The target is an acetyl esterase/lipase from Sphingomonadaceae, or possibly one domain of it.

Target sequence: MIVTSTAWAQTPSDNQHALIGPPQLHALPVTAPTLVEAYGPDPLQIGELRLPAGPGPFPVVMVIHGGCWTKGYETLAGTAPLASALTDKGVATWNIEYRQVGDTRGGWPGTFQDWGAALDHLRVLARTQPLDLKHVVTVGHSAGAHAALWLAARPRLPADSEVRGADPLKVSAAVAIDGPGDLRTLYGFDKDSRMRSRQCGTSTSAT

Starting nanobody (VHH), numbered sequentially along the chain: QVQLQESGGGLVQAGGSLRLSCAASGNIYSMAVAGWYRQAPGKEREFVAAINVVGGTNYADSVKGRFTISRDNAKNTVYLQMNSLKPEDTAVYYCASIAYGYWGQGTQVTVSS

All structures and outcomes here come from computational prediction of the binding interface, not from measurement.

The first trial swaps the nanobody's Ser30→Arg in CDR1, and the modelled complex seems more tightly bound. Serine has no steady contact, while the longer arginine just reaches the target's Val30. Binder Ala32 also loses its packing on target Val36, so the contacts don't really explain the gain. Arg30 goes into the parent sequence, the best design so far, on which each new trial is built.

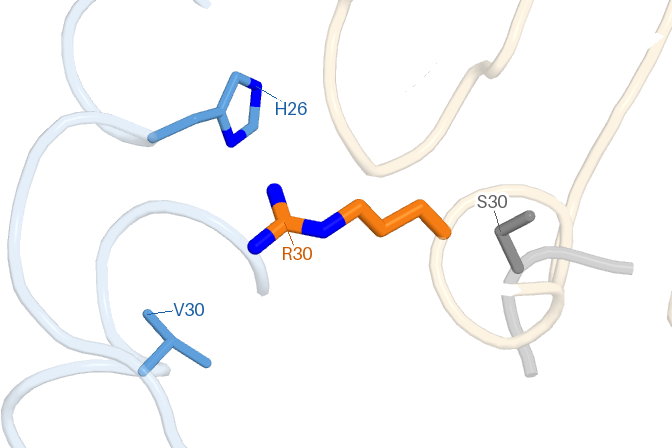
Ser30→Arg near target His26 and Val30, with the old side chain gray, the new one orange and target residues blue. In every panel, a dashed line is a polar contact in that particular model; the text follows the consensus of the predictions, so the two can differ.

In simulations, the CDR2 variant Ile51→Phe is predicted to bind far less favorably than the parent sequence. Isoleucine only grazes target Pro43, and with phenylalanine no reliable binding arrangement emerges. This position usually faces a nanobody's core, so the ring may disturb the loop's support. Ile51 stays.

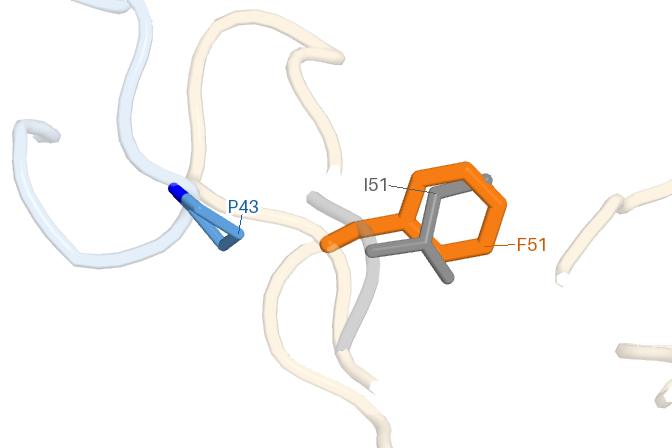
Ile51→Phe laid onto the parent's pose, beside target Pro43.

For Gly56→Asn in CDR2, the predicted strength of binding grows. Glycine only brushes target Pro41 and Pro43. As the nanobody shifts, asparagine packs against Pro41 and hydrogen bonds to the backbone of Gly40. A small amide plausibly suits this loop's exposed backbone, and Asn56 joins the parent sequence.

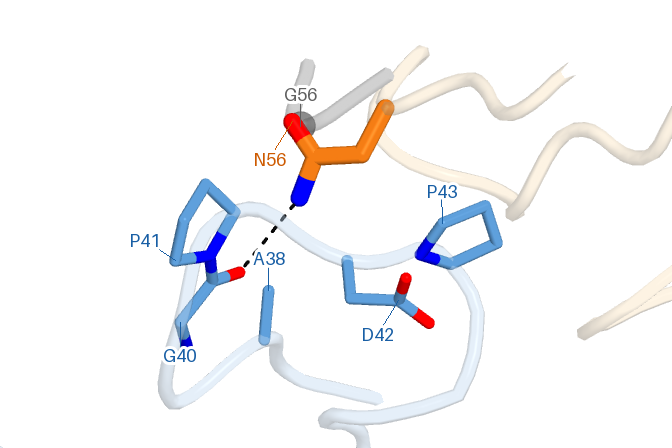
Gly56→Asn beside the target loop from Gly40 to Pro43.

Ala50→Val, Asn56→Phe and Tyr102→Ser together give a large loss in computed affinity. Val50 still rests on target Pro43, and Phe56 spreads over Ala38, Pro41 and Pro43, but its ring cannot keep the Gly40 hydrogen bond. Ser102 gives up a faint touch on target His17. In the shifted complex, binder Val33 leaves Pro43 and binder Asn58 loses its bond to Thr104. Added hydrophobic contact apparently doesn't cover these losses, and all three swaps are dropped.

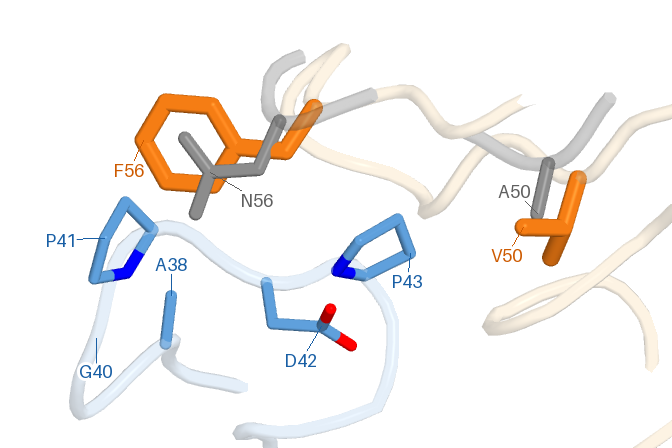
Asn56→Phe and Ala50→Val with target Ala38 and Gly40 to Pro43.

Predicted binding under Tyr100→Gln, in CDR3, is badly impaired. Tyrosine hydrogen bonds to target Glu48 and packs against Glu48, Leu76 and Ala77, whereas glutamine only skims Glu48, Thr75 and Ala77. The nanobody moves, and its Asn58 lets go of target Thr104. The site seems to need a broad ring as well as a polar tip, so Tyr100 stays.

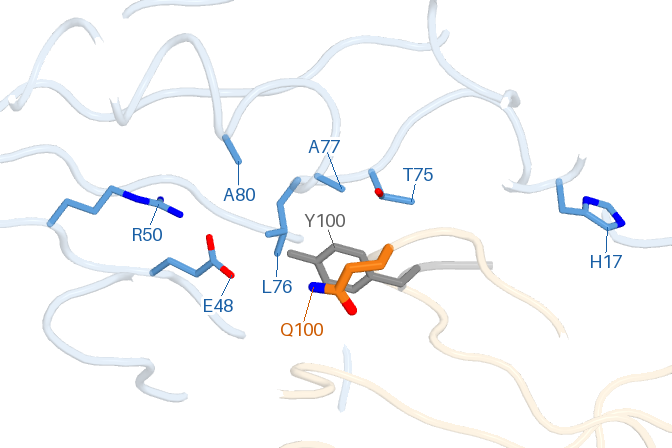
Tyr100→Gln among target residues including Glu48, Thr75, Leu76 and Ala77.

With Val53→Ile, Asn56→Gly and Ala99→Ile, the modelled complex seems much more loosely bound. Ile53 packs on target Val36 as valine did. Ile99 keeps the backbone hydrogen bond to Thr75 and the contact with Leu76, and also reaches Glu97. Gly56, however, surrenders the Gly40 bond and most of the Pro41 contact. Binder Tyr29 slides from target Ala32 to Val36, and Tyr100 stops packing on Glu48. Undoing the earlier gain at 56 probably contributes, though it isn't isolated here. The parent sequence is unchanged.

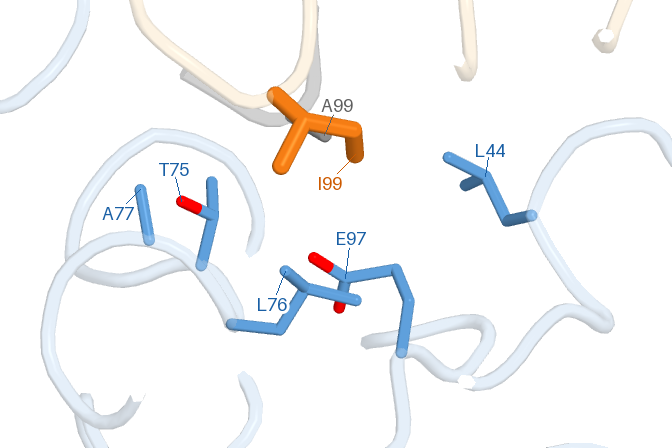
Ala99→Ile near target Thr75, Leu76 and Glu97.

In simulations, the variant with Val54→Ala, Asn58→Lys and Ala99→Ile is predicted to bind more favorably than the parent sequence. Position 54 stays at the fringe of target Ala38. Lys58 trades hydrogen bonds to Asp42 and Thr104 for a salt bridge with Asp42, still packing on Pro43, and Ile99 again reaches Glu97 in a shifted pose. Charge pairing and fuller packing are both plausible causes, but no single swap can take the credit. All three are carried forward.

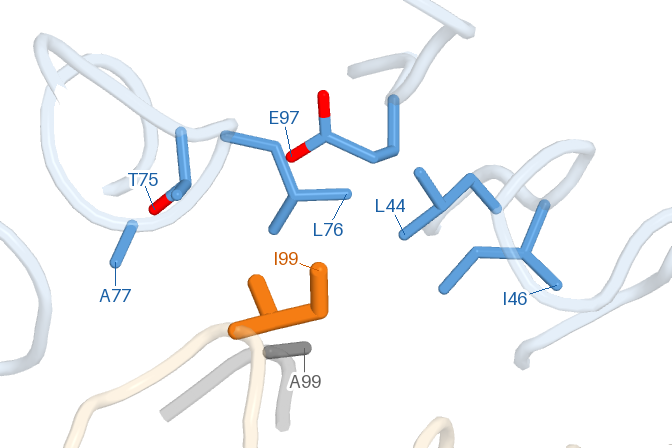
Ala99→Ile with target Leu44, Ile46, Thr75 to Ala77 and Glu97.

For Tyr102→Phe in CDR3, the computed strength of binding persists. Tyrosine is only in glancing contact with target Ile20, and phenylalanine finds no steady partner as the pose adjusts. The hydroxyl appears dispensable, but with no gain the parent keeps Tyr102.

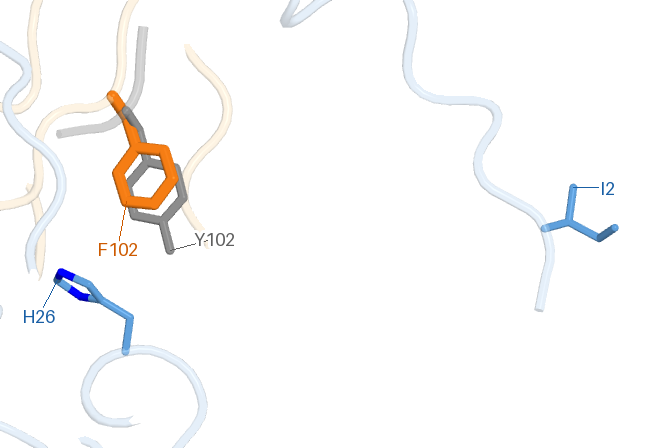
Tyr102→Phe with target Ile2 and His26.

Tyr29→Asn in CDR1 brings a loss in predicted affinity. Tyrosine lies against target Ala32 and Pro33, which the shorter asparagine hardly reaches in the shifted complex. A small polar group is probably a poor cover for this nonpolar patch, and Tyr29 is retained.

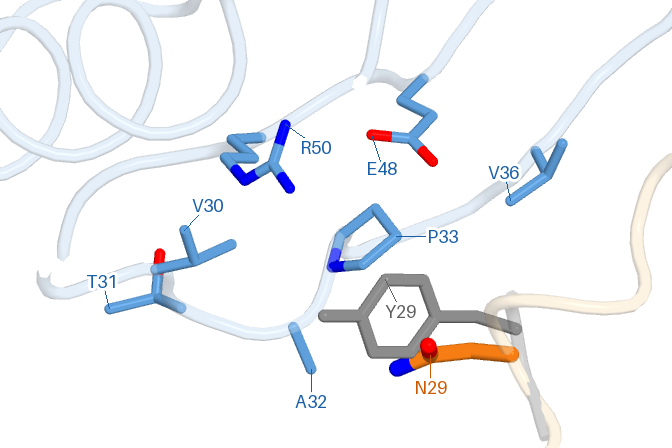
Tyr29→Asn near target Ala32, Pro33 and Val36.

Modelled binding under the nanobody's Ala32→Ser is essentially preserved. Alanine packs on target Val36, while serine only brushes Val36 and Ile46. A shift brings binder Val53 against Val36, perhaps making up the difference. The swap isn't kept.

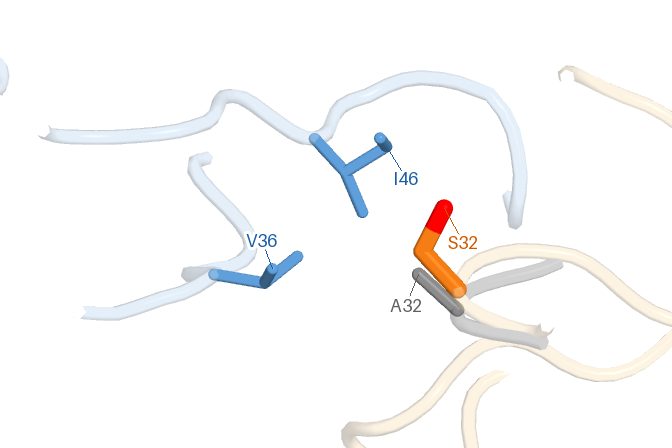
Ala32→Ser beside target Val36 and Ile46.

With Val33→Lys, Ile99→Leu and Tyr102→Thr, the predicted complex seems far more loosely bound. Lys33 keeps target Pro43 but exchanges Ile46 for Leu44. Leu99 holds isoleucine's contacts and adds packing on Ile46 and Thr75, while Thr102 loses the light touch on Ile20. As the binder moves, its Val53 gains Val36 and its Tyr100 stops packing on Glu48. A charge in valine's nonpolar spot is a reasonable suspect, though unproven. None of these is adopted.

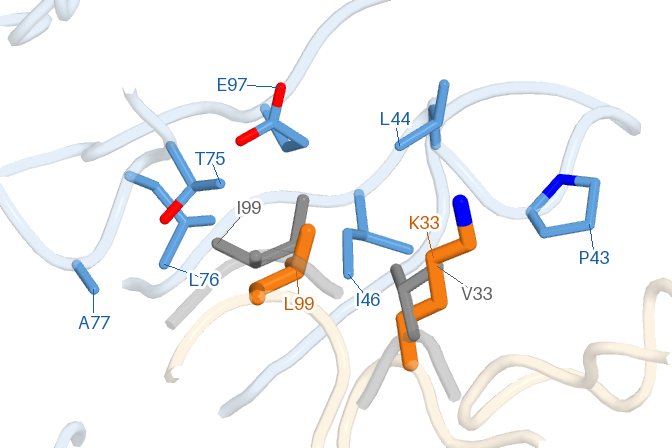
Ile99→Leu and Val33→Lys with target residues including Pro43, Leu44, Ile46 and Leu76.

In simulations, the Val33→Met, Asn52→Met and Asn56→Arg variant is expected to bind much less favorably than the parent sequence. In the parent, Val33 and Asn52 both pack on target Pro43 and Ile46, Asn52 hydrogen bonds to Pro43's backbone, and Asn56 rests on Pro41. The variant has no dependable pose to inspect, but three longer side chains may crowd this loop. The parent stands.

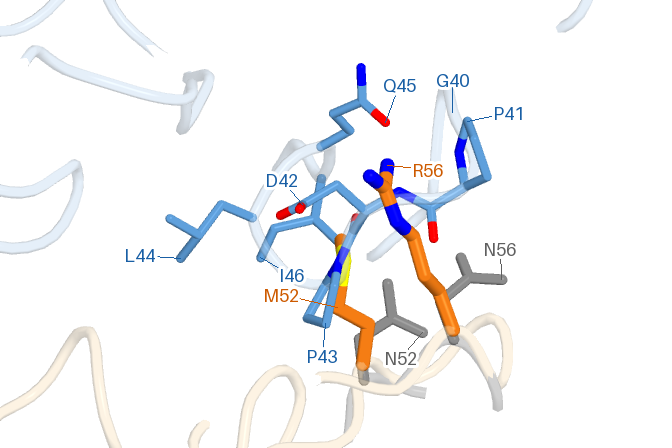
Asn56→Arg and Asn52→Met laid onto the parent's pose, along target Gly40 to Ile46.

For Ile98→Val in CDR3, the expected strength of binding holds about level. Isoleucine has no steady contact, and valine just grazes target Pro12. The pose shifts, bringing binder Tyr29 onto Glu48 and Trp103 onto Pro12, yet these additions yield no clear benefit. Ile98 remains.

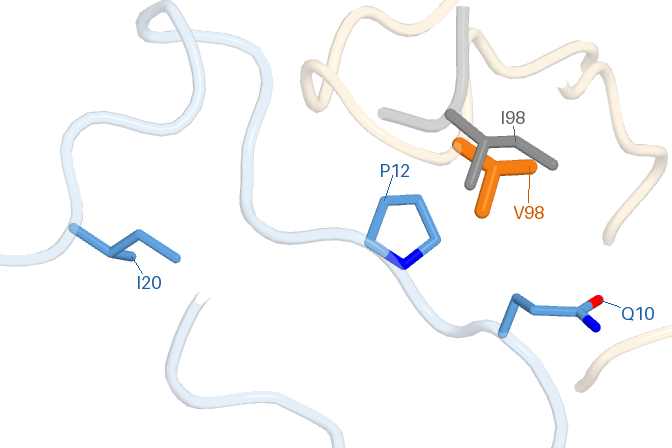
Ile98→Val with target Gln10, Pro12 and Ile20.

Thr57→Tyr in CDR2 makes little change in computed affinity. Both residues sit at the edge of target Pro43, so the ring seems to add nothing. With the nanobody repositioned, its Val53 replaces its Ala32 on target Val36, Val33 leaves Ile46, and Tyr100 no longer packs on Glu48. The contacts don't explain why this costs so little. Thr57 stays.

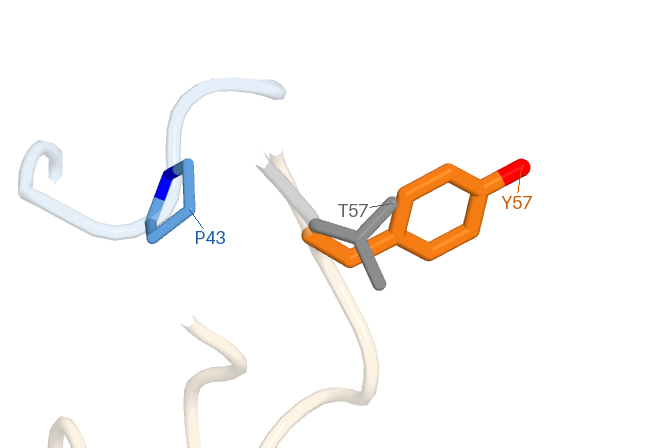
Thr57→Tyr beside target Pro43.

Predicted binding under Val53→Tyr, Ile99→Tyr and Gly101→Gln is severely impaired. In the parent, Val53 lightly touches target Val36, Ile99 sits against Leu76 and Glu97, and Gly101 has no steady contact. The variant settles into no trustworthy pose. Extra bulk, or losing a flexible glycine beside Tyr100, could be responsible, and all three swaps are discarded.

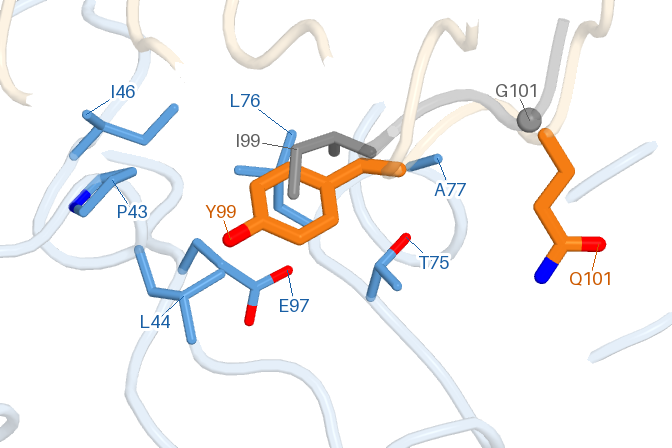
Ile99→Tyr and Gly101→Gln with target residues including Ile46, Thr75, Leu76 and Glu97.

With Tyr29→Met, Asn56→Val and Lys58→His, the modelled complex seems much more loosely bound. These swaps remove the ring on target Ala32 and Pro33, the amide by Pro41 and the lysine paired with Asp42. Histidine, being shorter and mostly neutral, is unlikely to reproduce that salt bridge. With no convincing pose, blame can't be divided, and the parent is kept.

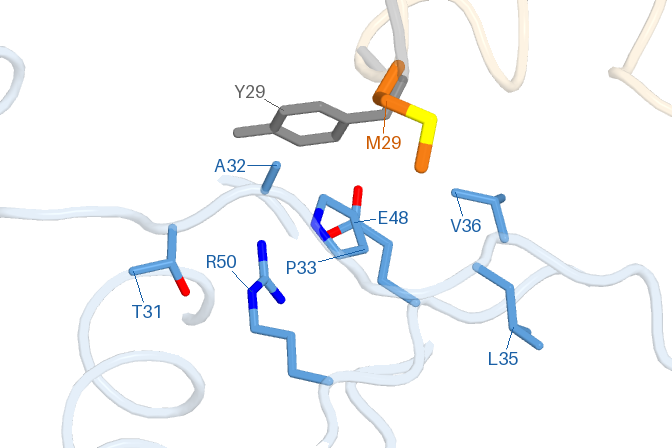
Tyr29→Met near target Ala32, Pro33 and Val36.

In simulations, the Asn52→Asp, Tyr100→Glu and Tyr102→Trp variant is predicted to bind far less favorably than the parent sequence. Its placement is uncertain, so any explanation is inferred. Aspartate cannot donate asparagine's hydrogen bond to target Pro43, and glutamate would replace the ring with a negative charge near target Glu48. Tryptophan enlarges a residue that only skimmed Ile20. Nothing is carried forward.

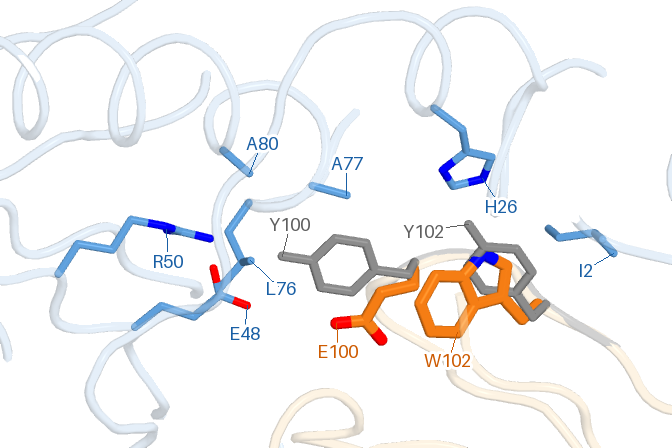
Tyr100→Glu and Tyr102→Trp laid onto the parent's pose, with target residues including His26, Glu48 and Leu76.

For Lys58→Arg, the predicted strength of binding is much the same. Arginine keeps the salt bridge to target Asp42 and the packing on Pro43, and in a shifted pose also pairs with Asp103. It comes close to the target's positive Lys71, though, which may cancel the benefit. Lys58 stays.

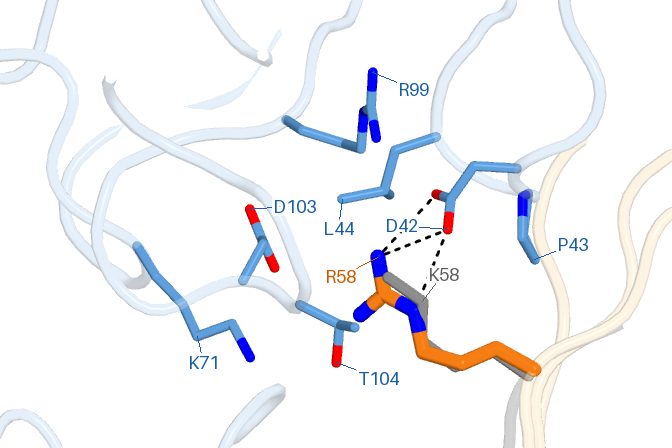
Lys58→Arg among target residues including Asp42, Pro43, Lys71 and Asp103.

The best design overall carries Ser30→Arg, Val54→Ala, Gly56→Asn, Asn58→Lys and Ala99→Ile. It is predicted to bind far better than the starting nanobody, with a confidently modelled interface.

Final sequence: QVQLQESGGGLVQAGGSLRLSCAASGNIYRMAVAGWYRQAPGKEREFVAAINVAGNTKYADSVKGRFTISRDNAKNTVYLQMNSLKPEDTAVYYCASIIYGYWGQGTQVTVSS

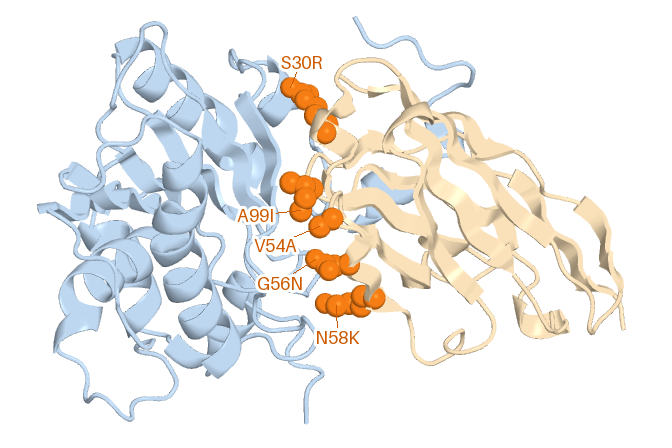
The final complex, with the target pale blue, the binder pale orange and side chains that differ from the start as orange spheres.

The predictions favor a binder that fits closely around the target's Pro41, Asp42, Pro43 and Ile46. That means compact nonpolar residues at binder positions 33 and 50, asparagines at 52 and 56, and lysine or arginine at 58 facing Asp42. In CDR3 they favor Tyr100, bonded to target Glu48 and packed on Leu76 and Ala77, beside an aliphatic residue such as Ile99 whose backbone bonds to Thr75. Binder Tyr29 covers target Ala32 and Pro33, with further contacts from binder Ala32 on Val36 and framework Arg45 on Pro12. Arginine is preferred to serine at 30, for unclear reasons, while positions 32, 57, 98 and 102 each tolerate the single swap tried.

The predictions disfavor replacing Tyr29 or Tyr100 with an amide, or putting phenylalanine at 51. On the weaker evidence of combined swaps, they also argue against crowding the Pro43 loop with long or bulky side chains, charging position 33, and placing acids at 52 and 100.